# Study notes: a nanobody against a DksA C4-type domain-containing protein

The target is a DksA C4-type domain-containing protein from Chloroflexota, and the sequence shown may be only one domain of it. The binder is a nanobody, a single antibody domain that makes contact through three loops (CDR1, CDR2 and CDR3) and part of its framework. Both chains are numbered sequentially as shown.

Target sequence: MGRWLSAEQVRAVAAVMRLFVEDDLANGVSPTRGLWCDACERVRPAPGFIRYEQRQVCNACATEYEIQRARGLVRSIKEYLTAIRARRNAERP

Starting nanobody, the first template: QVQLVESGGGLVQPGGSLRLSCAASRSISRLKIIGWYRQAPGKERESVASHFLGILTFYADSVKGRFTISRDNAKNTVYLQMNSLKPEDTAVYYCTTGRSFLYRQSWGQGTQVTVSS

Here is the predicted structure of the unmutated complex.
Amino acid sequence: MGRWLSAEQVRAVAAVMRLFVEDDLANGVSPTRGLWCDACERVRPAPGFIRYEQRQVCNACATEYEIQRARGLVRSIKEYLTAIRARRNAERP
Amino acid sequence: QVQLVESGGGLVQPGGSLRLSCAASRSISRLKIIGWYRQAPGKERESVASHFLGILTFYADSVKGRFTISRDNAKNTVYLQMNSLKPEDTAVYYCTTGRSFLYRQSWGQGTQVTVSS
Repeated sequence: MGRWLSAEQVRAVAAVMRLFVEDDLANGVSPTRGLWCDACERVRPAPGFIRYEQRQVCNACATEYEIQRARGLVRSIKEYLTAIRARRNAERP
Repeated sequence: QVQLVESGGGLVQPGGSLRLSCAASRSISRLKIIGWYRQAPGKERESVASHFLGILTFYADSVKGRFTISRDNAKNTVYLQMNSLKPEDTAVYYCTTGRSFLYRQSWGQGTQVTVSS
């Protein structure tokens, strides 16, 4: 169940997501401020964090999510988080 | 903060059409992502269509070819044209945008679409 996206389409989505980083910096969010990312489960630089419902996700993970949603691989942030946690658990020693 | 208000839902027979509107309280040219989502009774909310800065549009496979997203920047409105409607399209439809962590995300009231003979 997925669809192919061209490299140009993937780059366009990533470019849109990068604008959130630039906006946060312009609004005074410090690049040294750390926030917990609910997706990668690490503290990440705050600029560009996205709030999806009650969850917060760093810009890198939010970008991956939006690409996967555009490909039709996940239909919601909840599905994305479930999938990435399952993958992480399968990879742990 | 931008508020998004959905409208245009209703009751329609299978094969019918509806056009949903998503009216923004501020310019939509600053909204980086606008998404249409739907939630049927007892189900999780799911993505239907995504609109990235008016440049790229993606659709769920279940609606591709039947639904079309468009925008009118002058009216600060995004539309979802729904054709060839099926009973499985019955749901409350929402539009929303991706938001910086600085802002609390909230869903609007949505607009009910019911496809029934």

The site on the target combines three surfaces. Helices offer apolar residues such as Val13, Val16, Leu19 and Phe20, beside the acidic Asp23 and Asp24. Strands supply Leu35, Ile50 and Arg51. Loops add Val29, Arg33, Ala46, Phe49 and Glu53.

All structures and outcomes here are computed, not measured, so experiments could give a different picture of binding.

Each mutant is compared with the template, meaning the best design so far.

## 1. Lys32 and Tyr103

How does the nanobody fare with arginine in place of Lys32 in CDR1 and lysine in place of Tyr103 in CDR3?

Result: this mutant is predicted to bend the wrong way for affinity, binding worse than the template, which stays unchanged. In the template, Lys32 lies against the target's Leu19 and Phe20 and forms a salt bridge with Asp23, while the backbone of Tyr103 hydrogen-bonds to Arg51. The mutant has no reliable modelled placement, so its contacts cannot explain the result. One possible factor is that lysine at 103 brings positive charge near the basic Arg51.

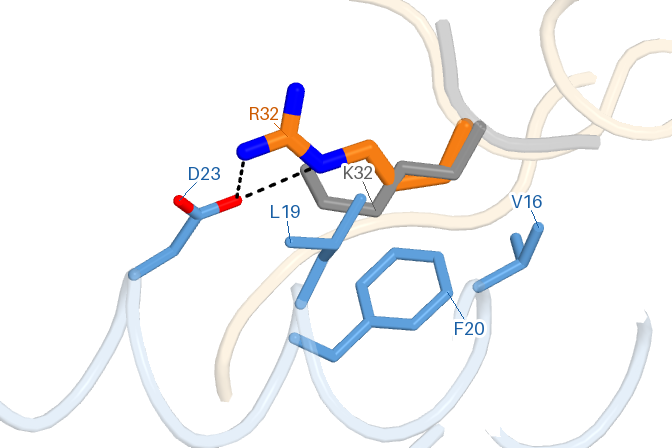
Close-up of arginine in place of Lys32, with the old side chain gray, the new one orange, and the target's Val16, Leu19, Phe20 and Asp23 blue. Dashes in these pictures mark polar contacts in a single prediction; only those that persist from model to model count as bonds in the text.

## 2. Ser100 and Tyr103

What follows from two CDR3 mutations, aspartic acid in place of Ser100 and arginine in place of Tyr103?

Result: predicted binding is weaker, and neither mutation is kept. Ser100 hydrogen-bonds to the target's Asp24 in the template. The model gives no dependable pose for the mutant, but aspartic acid would probably set one negative charge close to another. The pair does not show how much each mutation contributes.

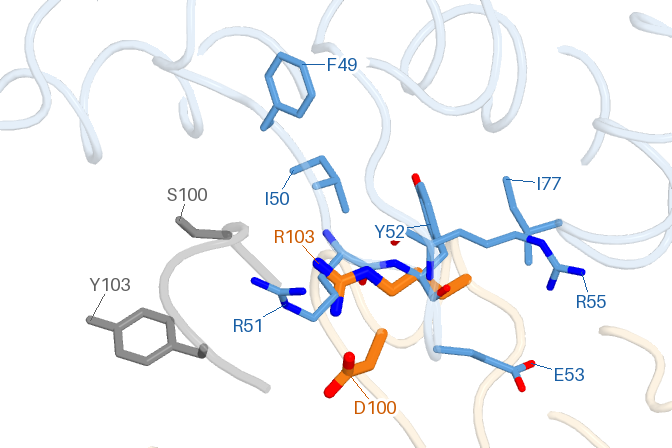
Close-up of arginine in place of Tyr103 and aspartic acid in place of Ser100, laid onto the earlier design's pose, with the target's Phe49, Ile50, Arg51, Tyr52, Glu53, Arg55 and Ile77.

## 3. Phe58 and Leu102

Can methionine replace Phe58 in CDR2 while proline replaces Leu102 in CDR3?

Result: the calculation strongly disfavors this mutant, and the template stands. Phe58 rests against the target's Leu5, Val13 and Ala70, and Leu102 against Val29. With no trustworthy pose for the mutant, the fate of these contacts is unknown. Proline's rigid ring may not suit the loop at 102, though methionine could share the blame.

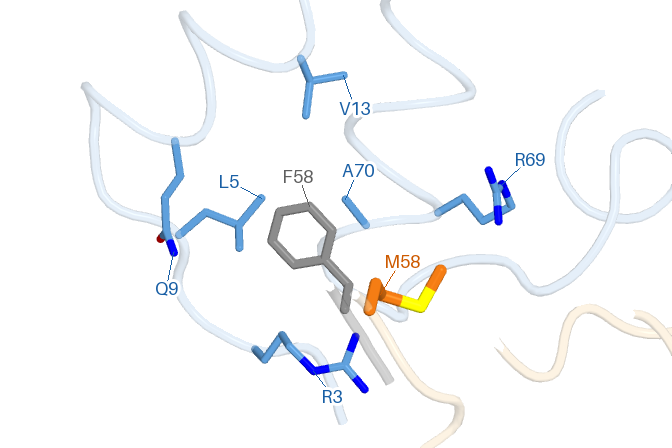
Close-up of methionine in place of Phe58, with the target's Arg3, Leu5, Gln9, Val13, Arg69 and Ala70.

## 4. Arg99 and Phe101

Do glutamic acid in place of Arg99 and proline in place of Phe101, both in CDR3, help or hurt?

Result: the mutant is predicted to bind worse, so the template keeps Arg99 and Phe101. Glutamic acid does gain a salt bridge with the target's Arg51. Phe101, however, sits among Val29, Arg33, Leu35, Ala46 and Phe49, and proline keeps only Phe49 of that group while touching Ile50, Arg51 and Gln56. Ser100 also loses its hydrogen bond to Asp24. A likely reason is the loss of a large aromatic side chain from a mostly apolar pocket.

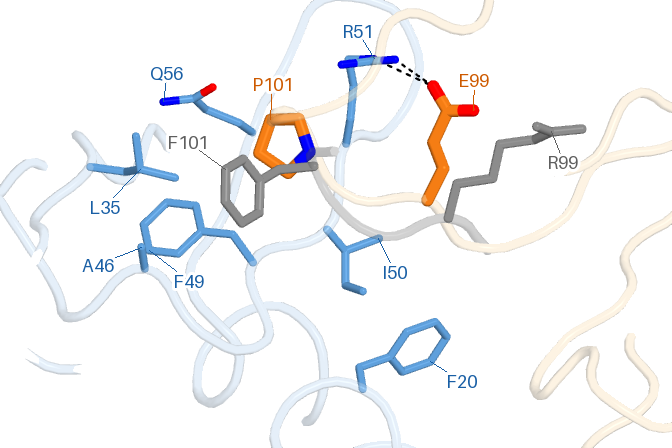
Close-up of proline in place of Phe101 and glutamic acid in place of Arg99, with the target's Phe20, Leu35, Ala46, Phe49, Ile50, Arg51 and Gln56.

## 5. Ile55 and Phe58

What do two CDR2 mutations do, leucine in place of Ile55 and isoleucine in place of Phe58?

Result: predicted binding is stronger, and both mutations enter the template. Ile55 has no steady contact, whereas Leu55 reaches the target's Ala12. Ile58 keeps Ala70 but gives up Leu5 and Val13. Elsewhere, Trp107 gains a hydrogen bond to Glu53, while Leu53 loses its contact with Val16. The new apolar contact at 55 may help, but the two mutations are not separated.

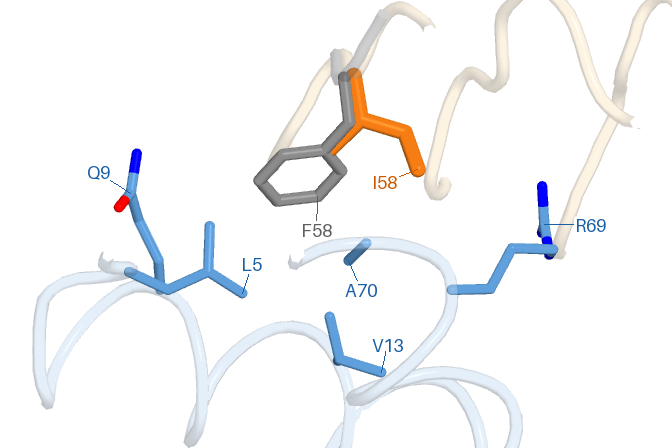
Close-up of isoleucine in place of Phe58, with the target's Leu5, Gln9, Val13, Arg69 and Ala70.

## 6. Lys32 and Leu53

How does the new template respond to arginine in place of Lys32 and serine in place of Leu53 in CDR2?

Result: this mutant is disfavored by the calculation, and the template does not change. Arg32 retains the contacts with the target's Leu19 and Phe20 and the salt bridge with Asp23. Ser53 still meets Val16, but it offers less apolar surface than leucine, which may matter here. Hydrogen bonds from Tyr103's backbone to Arg51 and from Trp107 to Glu53 also disappear.

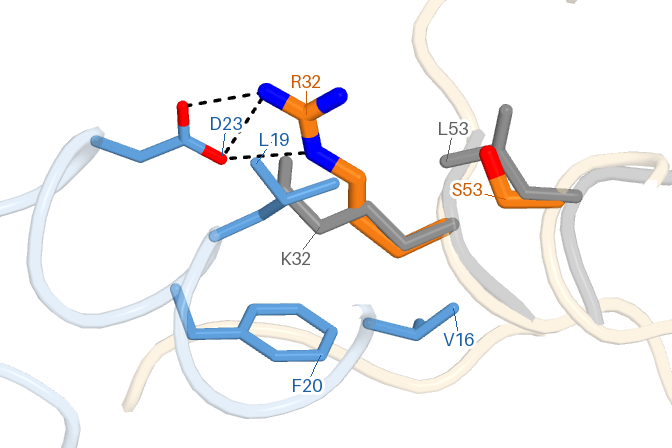
Close-up of arginine in place of Lys32 and serine in place of Leu53, with the target's Val16, Leu19, Phe20 and Asp23.

## 7. Ile33 and Ile58

Is proline tolerated in place of both Ile33 in CDR1 and Ile58 in CDR2?

Result: predicted binding is far weaker, and both isoleucines remain. Ile33 touches the target's Phe20 and Glu66, and Ile58 touches Ala70. The mutant yields no reliable pose. Proline restricts the backbone, so the loops may no longer hold their shape, but the pair hides which position matters more.

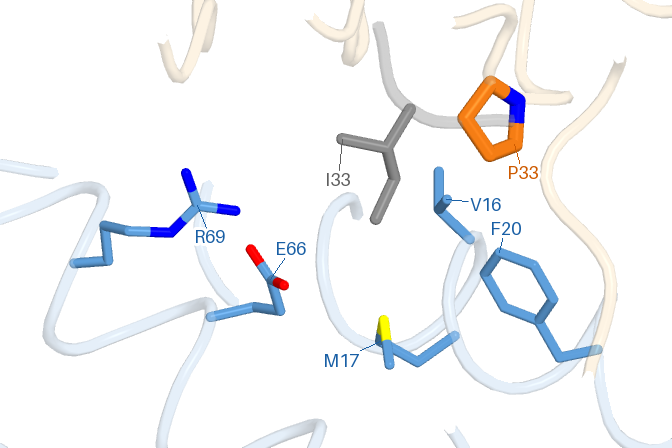
Close-up of proline in place of Ile33, with the target's Val16, Met17, Phe20, Glu66 and Arg69.

## 8. Phe52 and Phe101

What changes with tyrosine in place of Phe52 in CDR2 and serine in place of Phe101?

Result: the mutant is predicted to bind worse than the template, which is retained. Tyr52 keeps Val13 and Val16 and adds hydrogen bonds to the target's Glu66 and Arg69. Ser101, by contrast, only grazes Phe49, Ile50 and Arg51. Small and polar, it probably cannot fill the space Phe101 occupies.

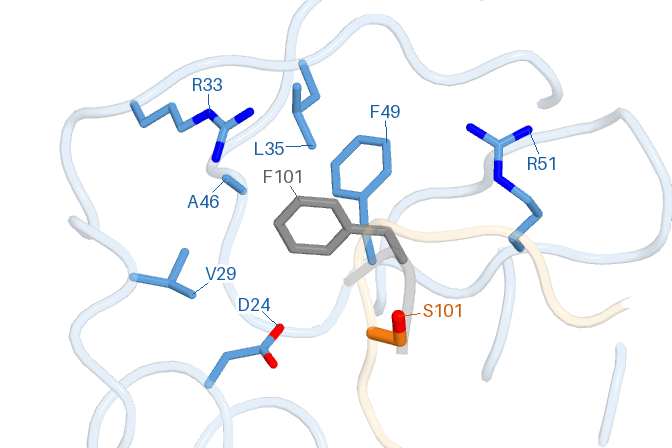
Close-up of serine in place of Phe101, with the target's Asp24, Val29, Arg33, Leu35, Ala46, Phe49 and Arg51.

## 9. Arg30 and Gly54

Do threonine in place of Arg30 in CDR1 and aspartic acid in place of Gly54 in CDR2 matter?

Result: the calculation favors this mutant, and the template takes on both mutations. Neither position has a steady target contact before or after. Leu53 regains Val16, while Trp107 loses its hydrogen bond to Glu53. These contacts do not explain the gain, nor can it be assigned to one mutation.

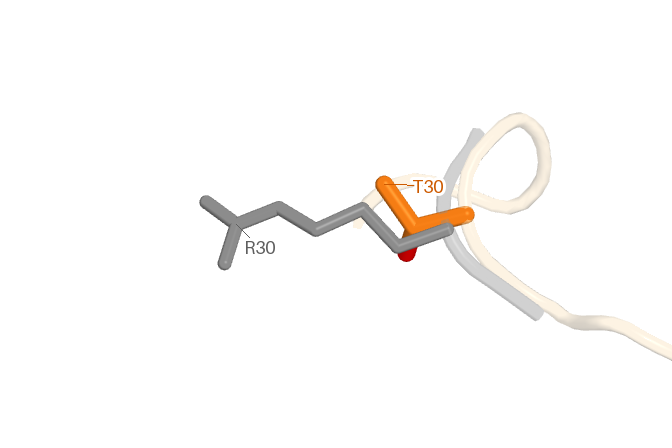
Close-up of threonine in place of Arg30, where no target residue is close enough to be drawn.

## 10. Tyr103

What does glutamic acid in place of Tyr103 do on its own?

Result: predicted binding is stronger, and Glu103 joins the template. As a single mutation, it can be credited with the gain. The listed contact is unchanged: the backbone at 103 hydrogen-bonds to the target's Arg51 in both designs. A negative side chain near this basic residue may be favorable, although no direct side-chain contact is seen.

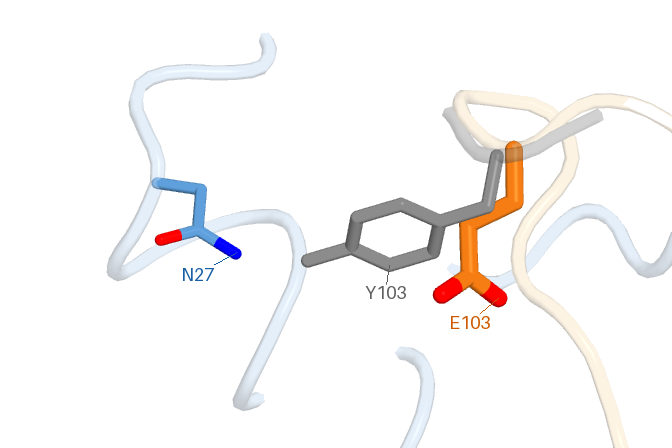
Close-up of glutamic acid in place of Tyr103, with the target's Asn27.

## 11. Lys32 and Phe52

How do arginine in place of Lys32 and tyrosine in place of Phe52 perform together?

Result: this mutant is predicted to bind far worse, leaving the template as it was. Arg32 forms salt bridges with the target's Asp23 and Asp24, and Tyr52 hydrogen-bonds to Glu66. Yet the whole pose shifts, and framework contacts suffer: Glu44 no longer lies against Lys78, and Glu46 loses its salt bridge with Arg75. The new polar contacts may not repay those losses.

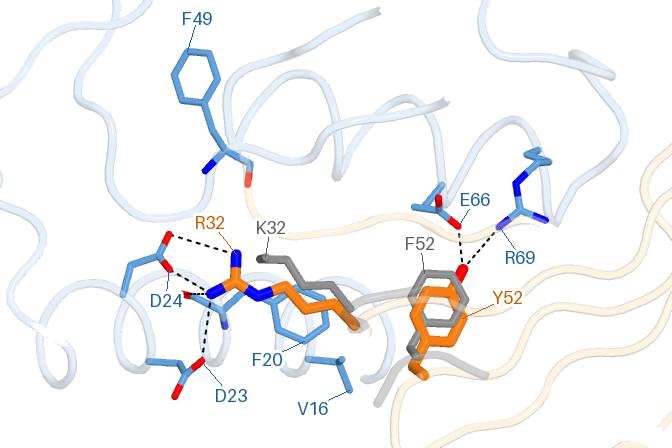
Close-up of arginine in place of Lys32 and tyrosine in place of Phe52, the old binder laid onto the new pose, with the target's Val16, Phe20, Asp23, Asp24, Phe49, Glu66 and Arg69.

## 12. Leu53 and Leu102

Can serine replace Leu53 while threonine replaces Leu102?

Result: predicted binding is much weaker, so both leucines stay. Leu53 rests on the target's Val16 and Leu102 on Val29; in the mutant, each contact is only marginal. Both replacements are smaller and more polar, a plausible reason for the loss at these apolar spots.

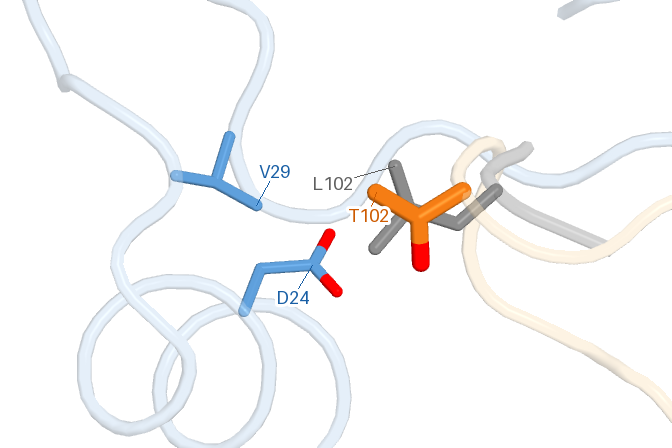
Close-up of threonine in place of Leu102, with the target's Asp24 and Val29.

## 13. Leu102 and Glu103

What is the effect of isoleucine in place of Leu102 and arginine in place of Glu103?

Result: the mutant is strongly disfavored by the calculation and is not carried forward. Ile102 has no steady contact with the target's Val29, and Arg103 scarcely meets Arg51. Nearby, Arg99 loses its backbone bond to Arg51, and Phe101 loses Arg33 and Ala46. Like charges at 103 and Arg51 may contribute, but the change at 102 is mixed in.

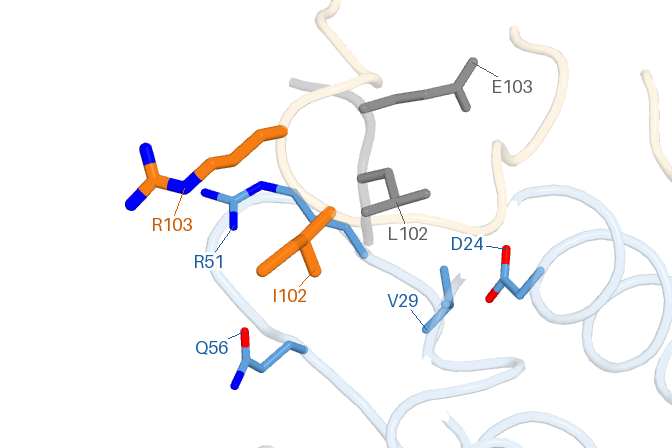
Close-up of isoleucine in place of Leu102 and arginine in place of Glu103, with the target's Asp24, Val29, Arg51 and Gln56.

## 14. Lys32 and Glu103

What happens with arginine in place of Lys32 and lysine in place of Glu103?

Result: it is predicted to bind far worse, and the template holds. Arg32 reproduces the contacts of Lys32, including the salt bridge with the target's Asp23. Lys103 has no steady contact, and Phe101 loses Val29, Arg33 and Ala46. Swapping negative for positive charge near Arg51 is a likely contributor.

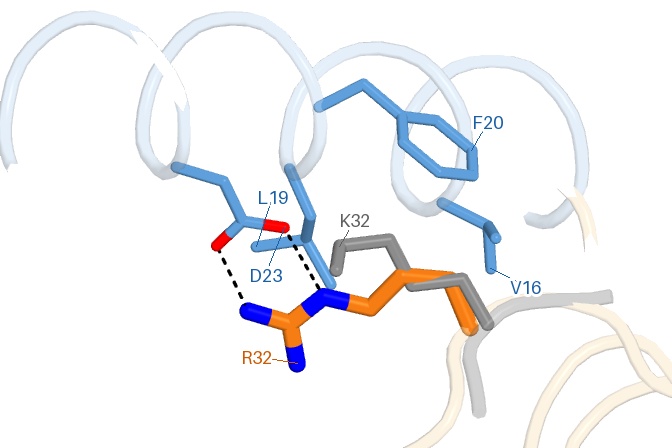
Close-up of arginine in place of Lys32, with the target's Val16, Leu19, Phe20 and Asp23.

## 15. Phe52 and Gly98

Do tyrosine in place of Phe52 and isoleucine in place of Gly98 in CDR3 improve the fit?

Result: predicted binding is weaker, and the template is unchanged. Tyr52 adds hydrogen bonds to the target's Glu66 and Arg69, and Ile98 gains contact with Phe20. Meanwhile Glu44 loses Lys78 and comes near the like-charged Glu79, and Glu46 loses its salt bridge with Arg75. Isoleucine's added bulk may disturb the fit, though this is uncertain.

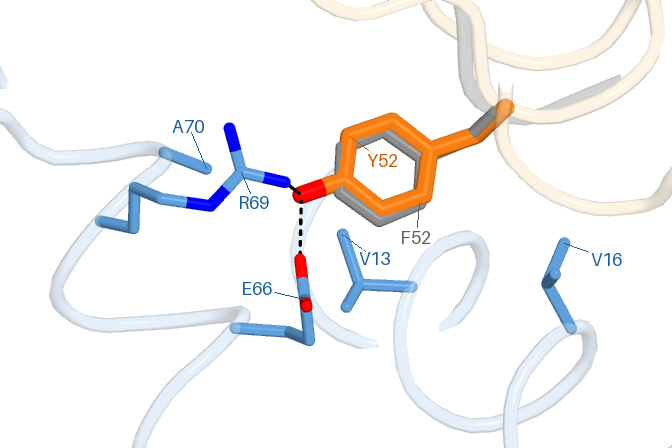
Close-up of tyrosine in place of Phe52, with the target's Val13, Val16, Glu66, Arg69 and Ala70.

## 16. Leu53 and Leu55

How does CDR2 take tyrosine in place of Leu53 and proline in place of Leu55?

Result: the calculation heavily disfavors this mutant, and neither mutation is adopted. In the template, Leu53 meets the target's Val16 and Leu55 meets Ala12. No dependable pose emerges for the mutant. Proline's rigidity may be a poor match for this loop, but tyrosine's part is unresolved.

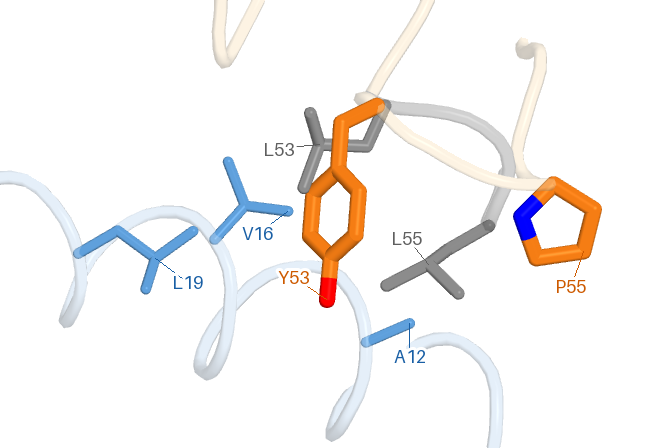
Close-up of tyrosine in place of Leu53 and proline in place of Leu55, with the target's Ala12, Val16 and Leu19.

## The overall best design

The best design is the template set in trial 10. It carries Thr30, Asp54, Leu55, Ile58 and Glu103, and its predicted binding is far stronger than that of the starting nanobody.

Final sequence: QVQLVESGGGLVQPGGSLRLSCAASRSISTLKIIGWYRQAPGKERESVASHFLDLLTIYADSVKGRFTISRDNAKNTVYLQMNSLKPEDTAVYYCTTGRSFLERQSWGQGTQVTVSS

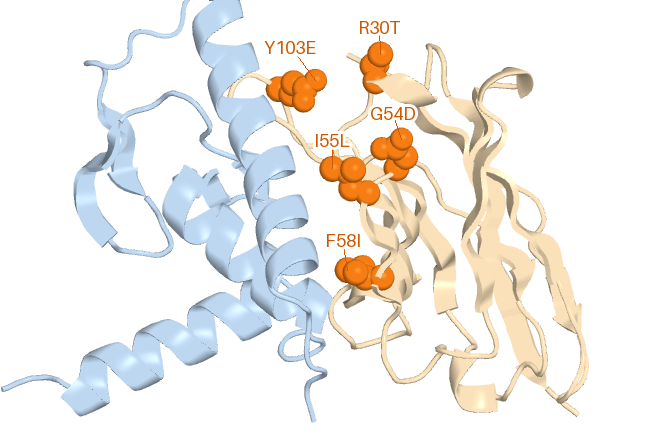
The whole final complex, with the target pale blue, the binder pale orange, and the side chains that differ from the start shown as orange spheres.

## What this target wants from a binder

The predictions favor a large aromatic residue at 101, set among the target's Val29, Leu35, Ala46 and Phe49; proline and serine there both appear in weaker mutants. Leucine suits 102, beside Val29, and 53, beside Val16: every replacement tried at either position belongs to a losing pair. Leucine at 55 and isoleucine at 58 are favored together, not proven separately.

Charge matters too. Glutamic acid at 103, near Arg51, has the clearest support because it was tested alone, while lysine and arginine there appear only in weaker mutants. Lys32 pairs with Asp23; arginine can make the same salt bridge, yet all four mutants carrying it lose, always alongside another mutation. Glu44 and Glu46 face the basic Lys78 and Arg75, and look worth preserving, though neither was varied.

Two cautions follow. Every mutant with a new proline in these loops is predicted to bind worse, always in a pair. And extra contacts are no guarantee: tyrosine at 52 gains hydrogen bonds in all three of its mutants, yet each is weaker than its template, so phenylalanine remains the favored choice.